A phenylalanine on one of the target's β-strands offers an aromatic surface where the binder's sheet and helix both meet it. The target is the Gnk2-homologous domain of cysteine-rich receptor-like protein kinase 42 from Arabidopsis thaliana, and the binder is a 78-residue minibinder. All structures and binding changes here are computational predictions, not observations.

Target sequence: TVSGLFCGGRSKSSADPNYIPTFVEDMHSLSLKLTTRRFATESLNSTTSIYALIQCHDDLSPSDCQLCYAIARTRIPRCLPSSSARIFLDGCFLRYETYEF

Starting binder sequence: QEIVRFNVQKKDGSEKVYKIALGSSLTIKVGNKTATVRVKKSGTLEILKDSGKPLRKDPVFPTKEAYFSESQLLRLLQ

Backbone model:
């Protein structure tokens, strides 16, 4: 279950036509990386910077980690067009920012 | 030299960051409860209510970060 969703401010202009596509690409890339690990970061575009992190609880199986991320990814876009967000689930944590953290 | 950041997200949108050295522990206040956050030299972060068995264990490498909301911690400490 979702324990909390925190949207940051609208510090980044939504006029950037590449923002949403870059966000979608980052989320997809994280899902691919989670097939081999329980932690992943991603930042695919240097001009439209979206730094993302997914971290699963150590006790989760790989499949449970991927399921947790899928739930997190489904819910975190509710913060868009906010350029910063954090979502806390019982098994994982997903965050995106416009800066490297 | 190795520092782990334990990040606590509060309901008001603010964040409290606790810096814990590898091999060390720190007692923190969460609402009206307390918790001990222990980081083993092996890179395992543990959360304990008082003493005894950890309530939760998480890896801290490679990020050296742990993320919890205040509500998650309060539920864990019940």
């Amino acid at each position: 279950t979702v324990s909390g969703l925190f949207c940051g401010g609208r510090s980044k202009s939504s006029a950037d036509p590449n923002y949403i596509p870059t966000f979608v690409e980052d989320m997809h890339s994280l899902s691919l990386k989670l097939t081999t690990r329980r932690f992943a970061t991603e930042s695919l575009n240097s001009t439209t910077s979206i730094y993302a992190l997914i971290q699963c609880h150590d006790d989760l199986s790989p499949s449970d980690c991927q399921l947790c991320y899928a739930i997190a990814r489904t819910r975190i876009p509710r913060c868009l067009p906010s350029s910063s967000a954090r979502i806390f689930l019982d098994g994982c944590f997903l965050r995106y920012e416009t800066y490297e953290f | 030299q190795e520092i782990v950041r334990f990040n606590v997200q509060k309901k008001d949108g603010s964040e409290k960051v606790y810096k814990i050295a590898l091999g060390s522990s720190l007692t923190i206040k969460v609402g009206n409860k307390t918790a001990t956050v222990r980081v083993k030299k092996s890179g395992t972060l543990e959360i304990l209510k008082d003493s005894g068995k950890p309530l939760r264990k998480d890896p801290v490498f490679p990020t050296k970060e742990a993320y919890f909301s205040e509500s998650q911690l309060l539920r864990l400490l019940q």

That phenylalanine is target Phe88, initially contacted by binder Gln9, Ser69 and Gln72. Each variant is built on and compared with the baseline, the best design up to that point. Mutations are always in the binder.

Bottom line on p.Phe68Met: improved predicted binding. This strand residue only grazes target Phe88, before and after. Elsewhere, the backbone of binder Lys57 gains a hydrogen bond to that of target Asp58, and the backbone of binder Pro59 bonds to target Gln55. A flexible methionine in place of a rigid ring may let the neighbouring strand settle against the target. The mutation is kept.

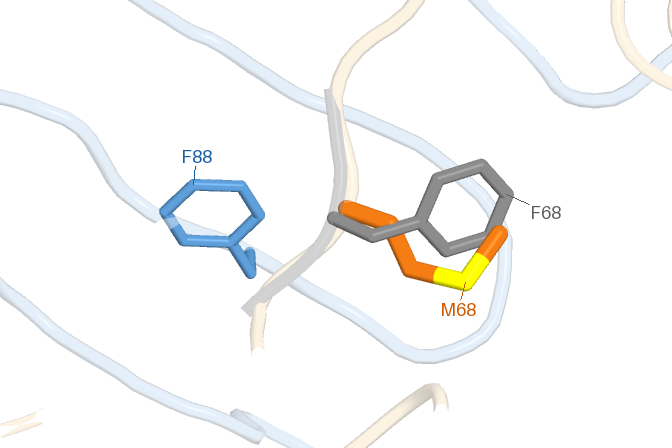
The p.Phe68Met mutation beside target Phe88, with the old side chain gray, the new one orange and the target blue. Here and below, any dashes link polar atoms that lie close in one sampled model; some don't hold up in repeat predictions, and the text doesn't count them.

Against the target, p.Thr63Lys makes for a far better predicted binder. Threonine in this loop rests on target Phe39. Lysine retains that contact, reaches target Thr41 and hydrogen-bonds to the backbone of target Phe101. Its length probably explains the gain, supplying hydrocarbon for packing and carrying an amine to a distant acceptor. Lys63 joins the baseline.

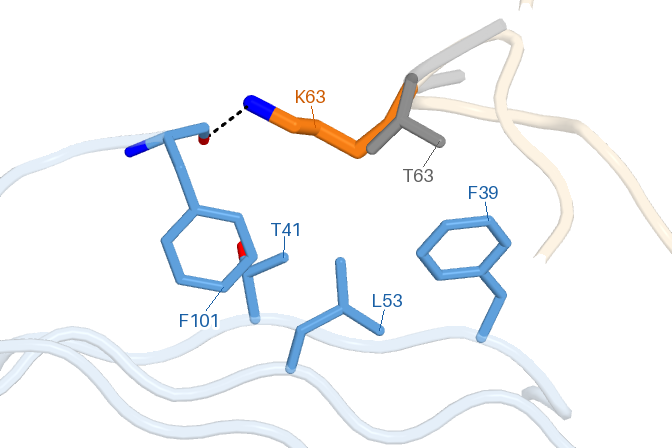
The p.Thr63Lys mutation with target Phe39, Thr41, Leu53 and Phe101.

For the p.Pro59Ala variant, computed affinity falls relative to the baseline. Proline lies along target Gln55, Cys56, His57 and Asp58, whereas alanine keeps only the backbone hydrogen bond to Gln55. Binder Arg75 gains a salt bridge to target Asp90, and binder Gln72 loses its bond to target Ser3. Lost ring packing is the likely cost, and proline stays.

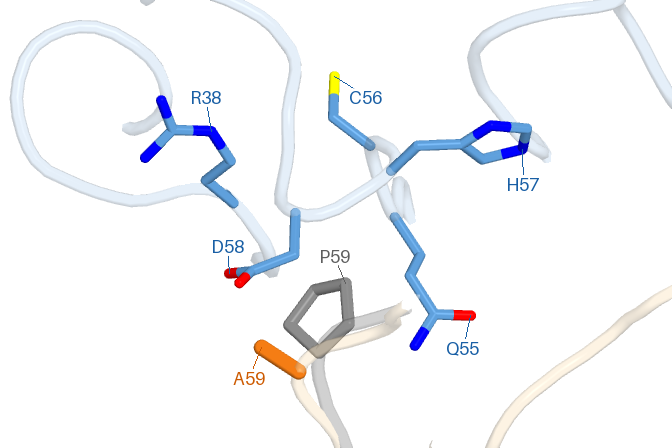
The p.Pro59Ala mutation with target Arg38 and Gln55 through Asp58.

The p.Gln9Arg + p.Pro59Ala + p.Gln72Glu variant is expected to bind far worse. In the baseline, binder Gln9 touches target Phe6 and Phe88 and hydrogen-bonds to target Arg86, while binder Gln72 engages target Ser3, Phe88 and the Leu89 backbone. The variant cannot be placed reliably, so its contacts are unknown. New charges near target Arg86 and Asp90 might compound the loss of proline, but the contributions cannot be separated. The set is dropped.

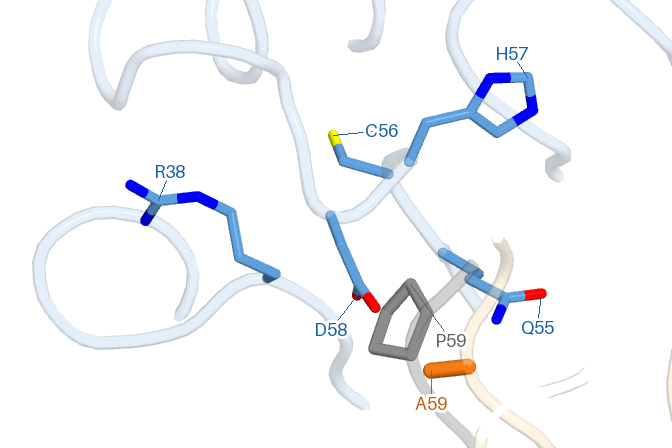
The p.Pro59Ala component of this variant, with target Arg38 and Gln55 through Asp58.

Bottom line on p.Ser69Val: predicted binding essentially unaffected. Serine in this strand touches target Phe88, and valine extends to target Ser3 and Phe6. Among other shifts, binder Gln72 loses its packing against Phe88, which may offset the added contact. Serine remains.

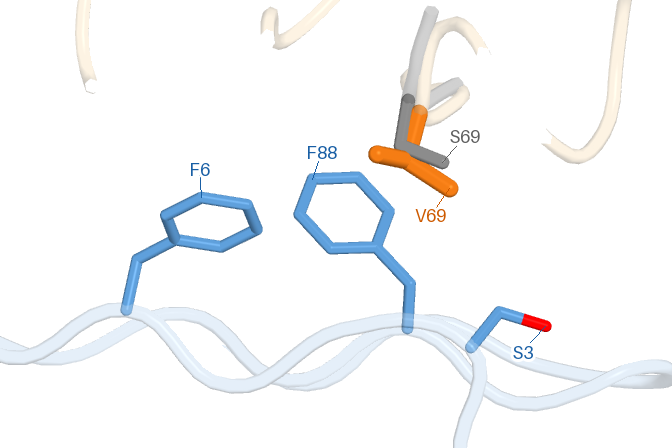
The p.Ser69Val mutation with target Ser3, Phe6 and Phe88.

Against the target, p.Thr44Ile + p.Asp58Leu + p.Glu65Gln makes for a better modelled binder. All lie in strands. Binder Ile44 and Leu58 turn glancing approaches into packing against target Asp58 and His57, respectively, and position 65 keeps its backbone hydrogen bond to target Gln55. Binder Lys63 gains a salt bridge to target Glu100, binder Pro59 trades target Cys56 for Arg38, and binder Gln72 loses its bond to target Ser3. Closer packing and less negative charge near an acidic target loop could both help, though no single mutation can be credited. All three are carried forward.

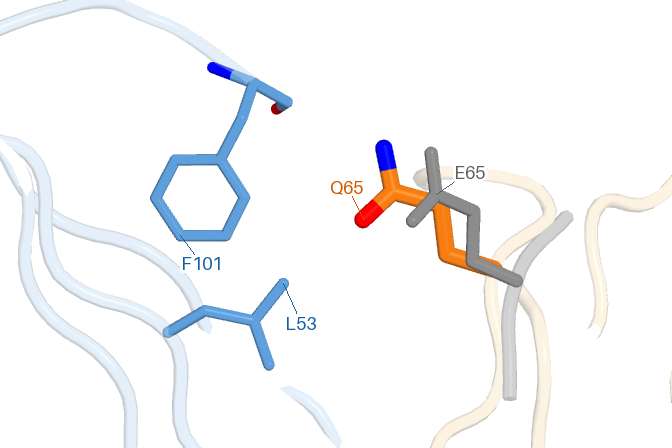
The p.Glu65Gln component with target Leu53 and Phe101.

For the p.Ser69Leu variant, predicted affinity stays about level. Like valine, leucine adds target Ser3 and Phe6 to the Phe88 contact. Binder Gln72 recovers its hydrogen bond to Ser3 but again leaves Phe88, suggesting another even trade. The baseline is unchanged.

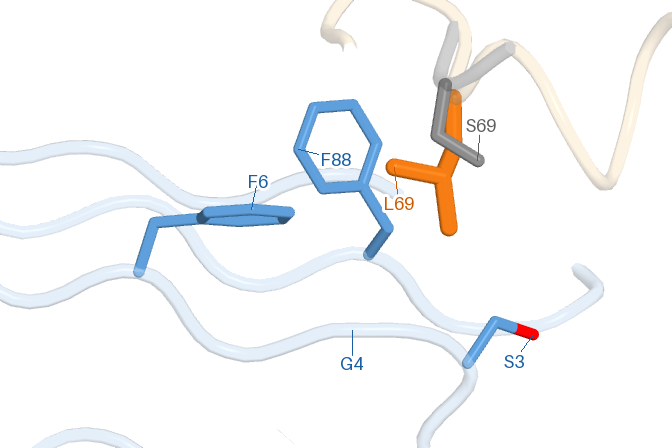
The p.Ser69Leu mutation with target Ser3, Gly4, Phe6 and Phe88.

The p.Arg75Lys variant is expected to bind about equally well. This helical arginine formed a salt bridge with target Asp90 in the starting design, but in the baseline it only brushes Asp90 and target Ser3. The shorter lysine makes no consistent contact, apparently with little to lose. It is not kept.

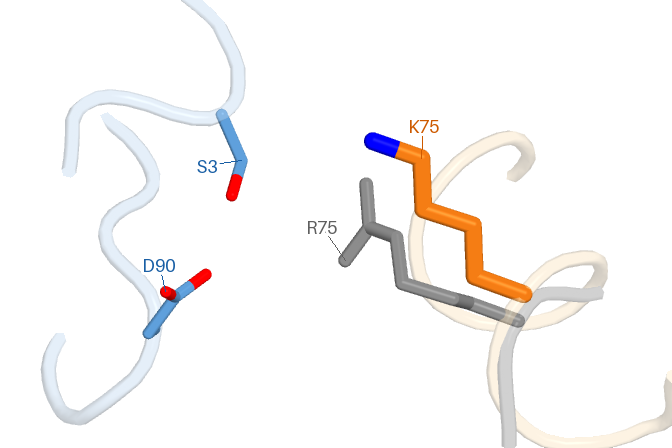
The p.Arg75Lys mutation with target Ser3 and Asp90.

Bottom line on p.Pro62Phe: poorer predicted binding. The loop proline sits against target Phe39, while phenylalanine finds no stable partner. Next door, binder Lys63 picks up target Leu53 but loses its salt bridge to target Glu100. Proline may hold the loop in a shape that serves both positions, and it is retained.

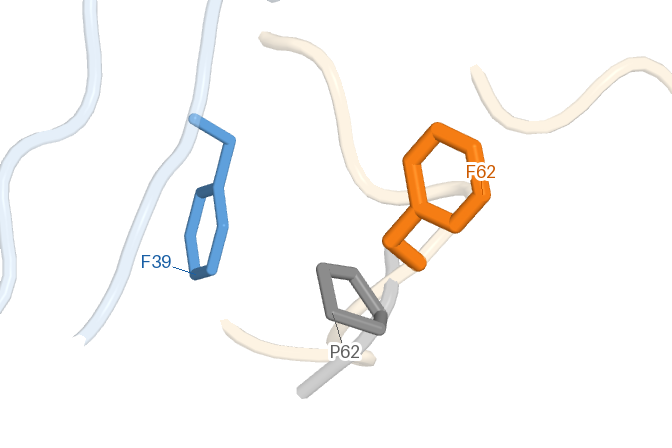
The p.Pro62Phe mutation with target Phe39.

Against the target, p.Pro59Asn makes for a worse predicted binder. Asparagine preserves the backbone bond to target Gln55 but gives up the packing against target Arg38, Gln55, His57 and Asp58. Binder Ile44 also comes away from target Asp58. As with alanine, the missing ring seems responsible, through its fit or its restraint of the backbone. Proline stays.

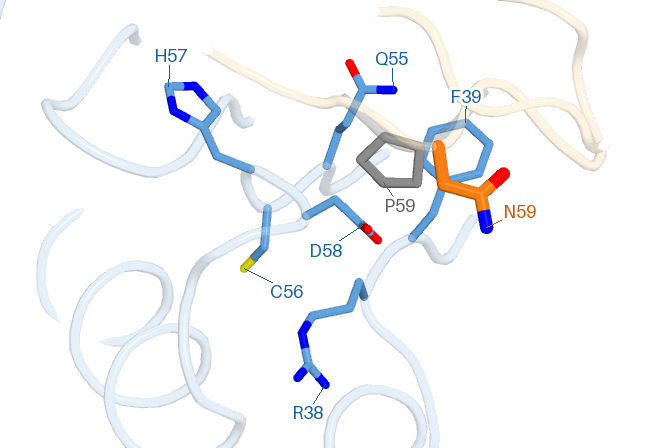
The p.Pro59Asn mutation with target Arg38, Phe39 and Gln55 through Asp58.

For the p.Arg75Leu variant, computed affinity holds roughly steady. Leucine gives up arginine's faint contact with target Ser3 and Asp90, and the result suggests that positive charge here contributes little. The baseline stands.

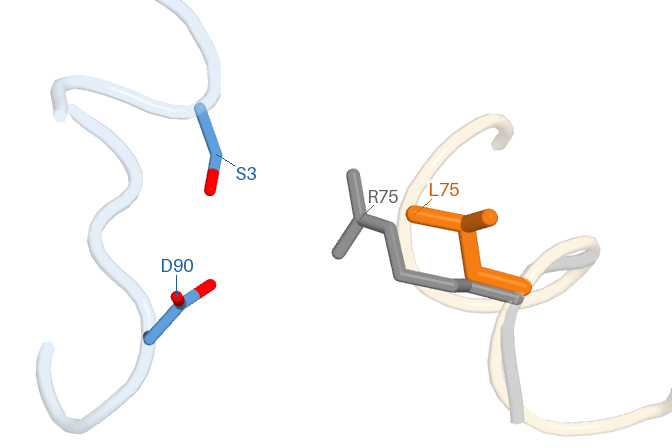
The p.Arg75Leu mutation with target Ser3 and Asp90.

The p.Arg75Ser variant is predicted to bind about as well as the baseline. Small, polar serine also makes no lasting contact with the target, so side-chain length appears as dispensable as charge. It is not adopted.

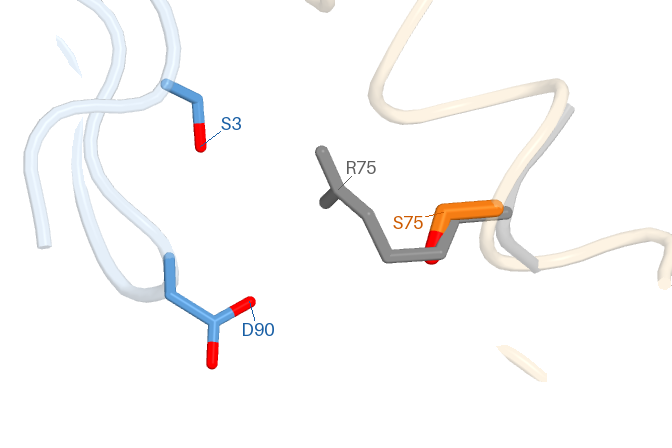
The p.Arg75Ser mutation with target Ser3 and Asp90.

Bottom line on p.Ser69Met: little change in modelled binding. Methionine spans target Ser3, Phe6 and Phe88, and binder Pro59 gains contact with target Phe39. Binder Gln72 once more loses Phe88, so larger residues at position 69 may compete with it for the same ring. Serine is retained.

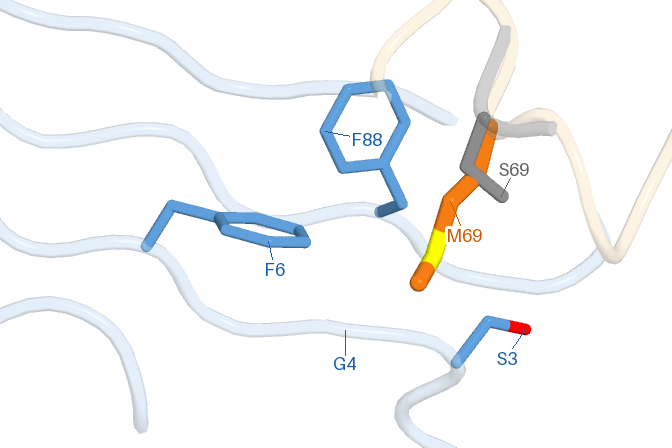
The p.Ser69Met mutation with target Ser3, Gly4, Phe6 and Phe88.

Against the target, p.Gln9Glu + p.Lys57Arg + p.Gln72Glu makes for a worse predicted binder. Binder Glu9 forms a salt bridge with target Arg86, but binder Glu15 loses its own. Binder Arg57 keeps the backbone pairing with target Asp58 and adds a salt bridge to it. In the helix, Glu72 surrenders glutamine's packing on target Ser3 and Phe88 and its bond to the target Leu89 backbone. Glutamate lacks glutamine's hydrogen-bond donor, a plausible cost, although this mutation is not tested alone. The set is discarded despite its new salt bridges.

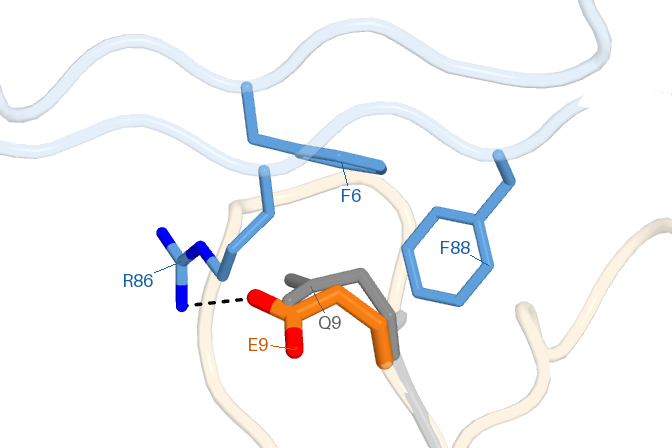
The p.Gln9Glu component with target Phe6, Arg86 and Phe88.

For the p.Lys10Val + p.Arg56Val + p.Arg75Asn variant, predicted affinity stays about level. Binder position 10 skims target Phe6 either way, and Asn75 has no settled contact. Binder Val56 still leans on target His57 but lacks arginine's hydrogen bond to it. That bond may be dispensable, unless the other mutations mask its loss. None is carried forward.

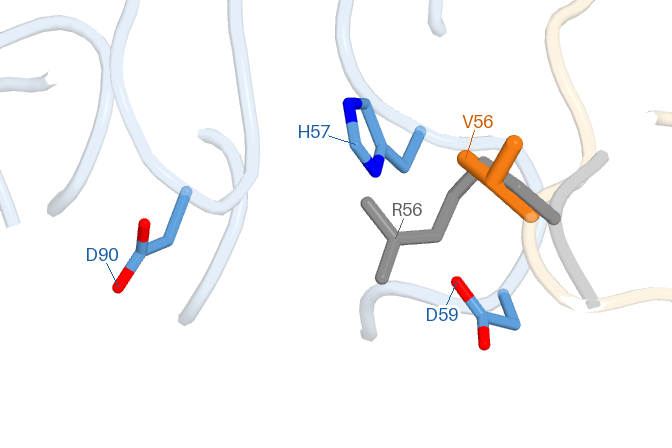
The p.Arg56Val component with target His57, Asp59 and Asp90.

The p.Tyr67Trp variant is expected to bind much like the baseline. Both aromatics at this strand position cover target Leu53 and Phe93 and keep a backbone bond to target Gln55. Tryptophan exchanges tyrosine's packing and hydrogen bond with target Arg95 for contact with target Phe101, seemingly an even swap. Tyrosine stays.

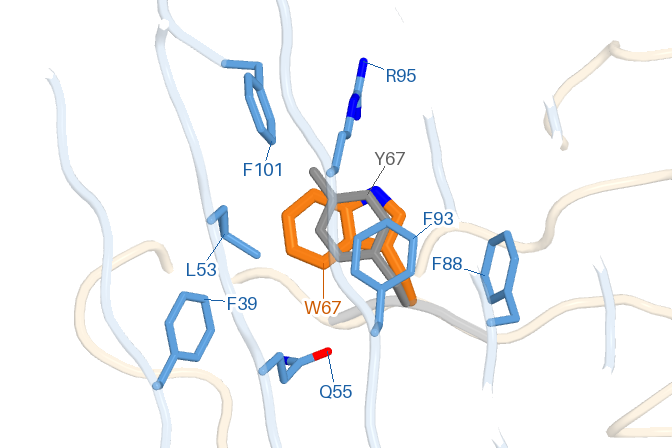
The p.Tyr67Trp mutation with target residues including Leu53, Gln55, Phe93, Arg95 and Phe101.

The best design overall carries p.Thr44Ile + p.Asp58Leu + p.Thr63Lys + p.Glu65Gln + p.Phe68Met and is predicted to bind far better than the start.

Final binder sequence: QEIVRFNVQKKDGSEKVYKIALGSSLTIKVGNKTATVRVKKSGILEILKDSGKPLRKLPVFPKKQAYMSESQLLRLLQ

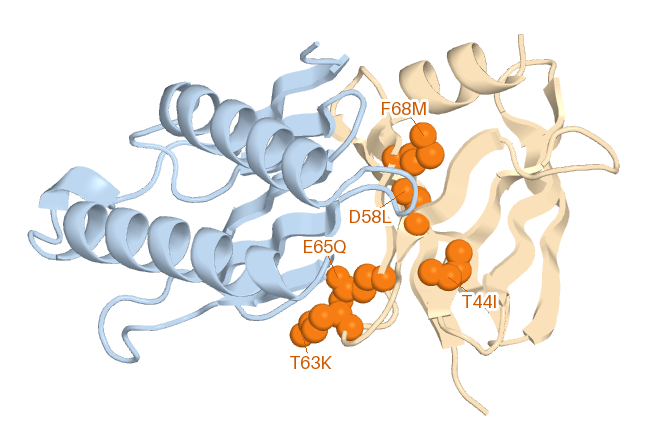
The final complex, with the target pale blue, the binder pale orange and side chains that differ from the start as orange spheres.

For this target, the predictions favor a long, positively charged residue at binder position 63, able to lie across target Phe39 and Thr41 and reach Glu100 and the Phe101 backbone. They favor proline at binder positions 59 and 62, fitted against the target's Gln55 to Asp58 stretch and Phe39, respectively. Methionine is preferred to phenylalanine at binder position 68. Hydrophobic residues at 44 and 58 with a neutral amide at 65 are favored as a group, and either tyrosine or tryptophan serves at 67.

Around target Phe88, the models favor keeping binder Gln9 and Gln72, with the caveat that charges there were tried only in combinations. Extra bulk at binder position 69 brings no predicted gain, and 75 tolerates varied side chains. The changes they disfavor are replacing either interface proline and charging both glutamines, even where a new salt bridge results.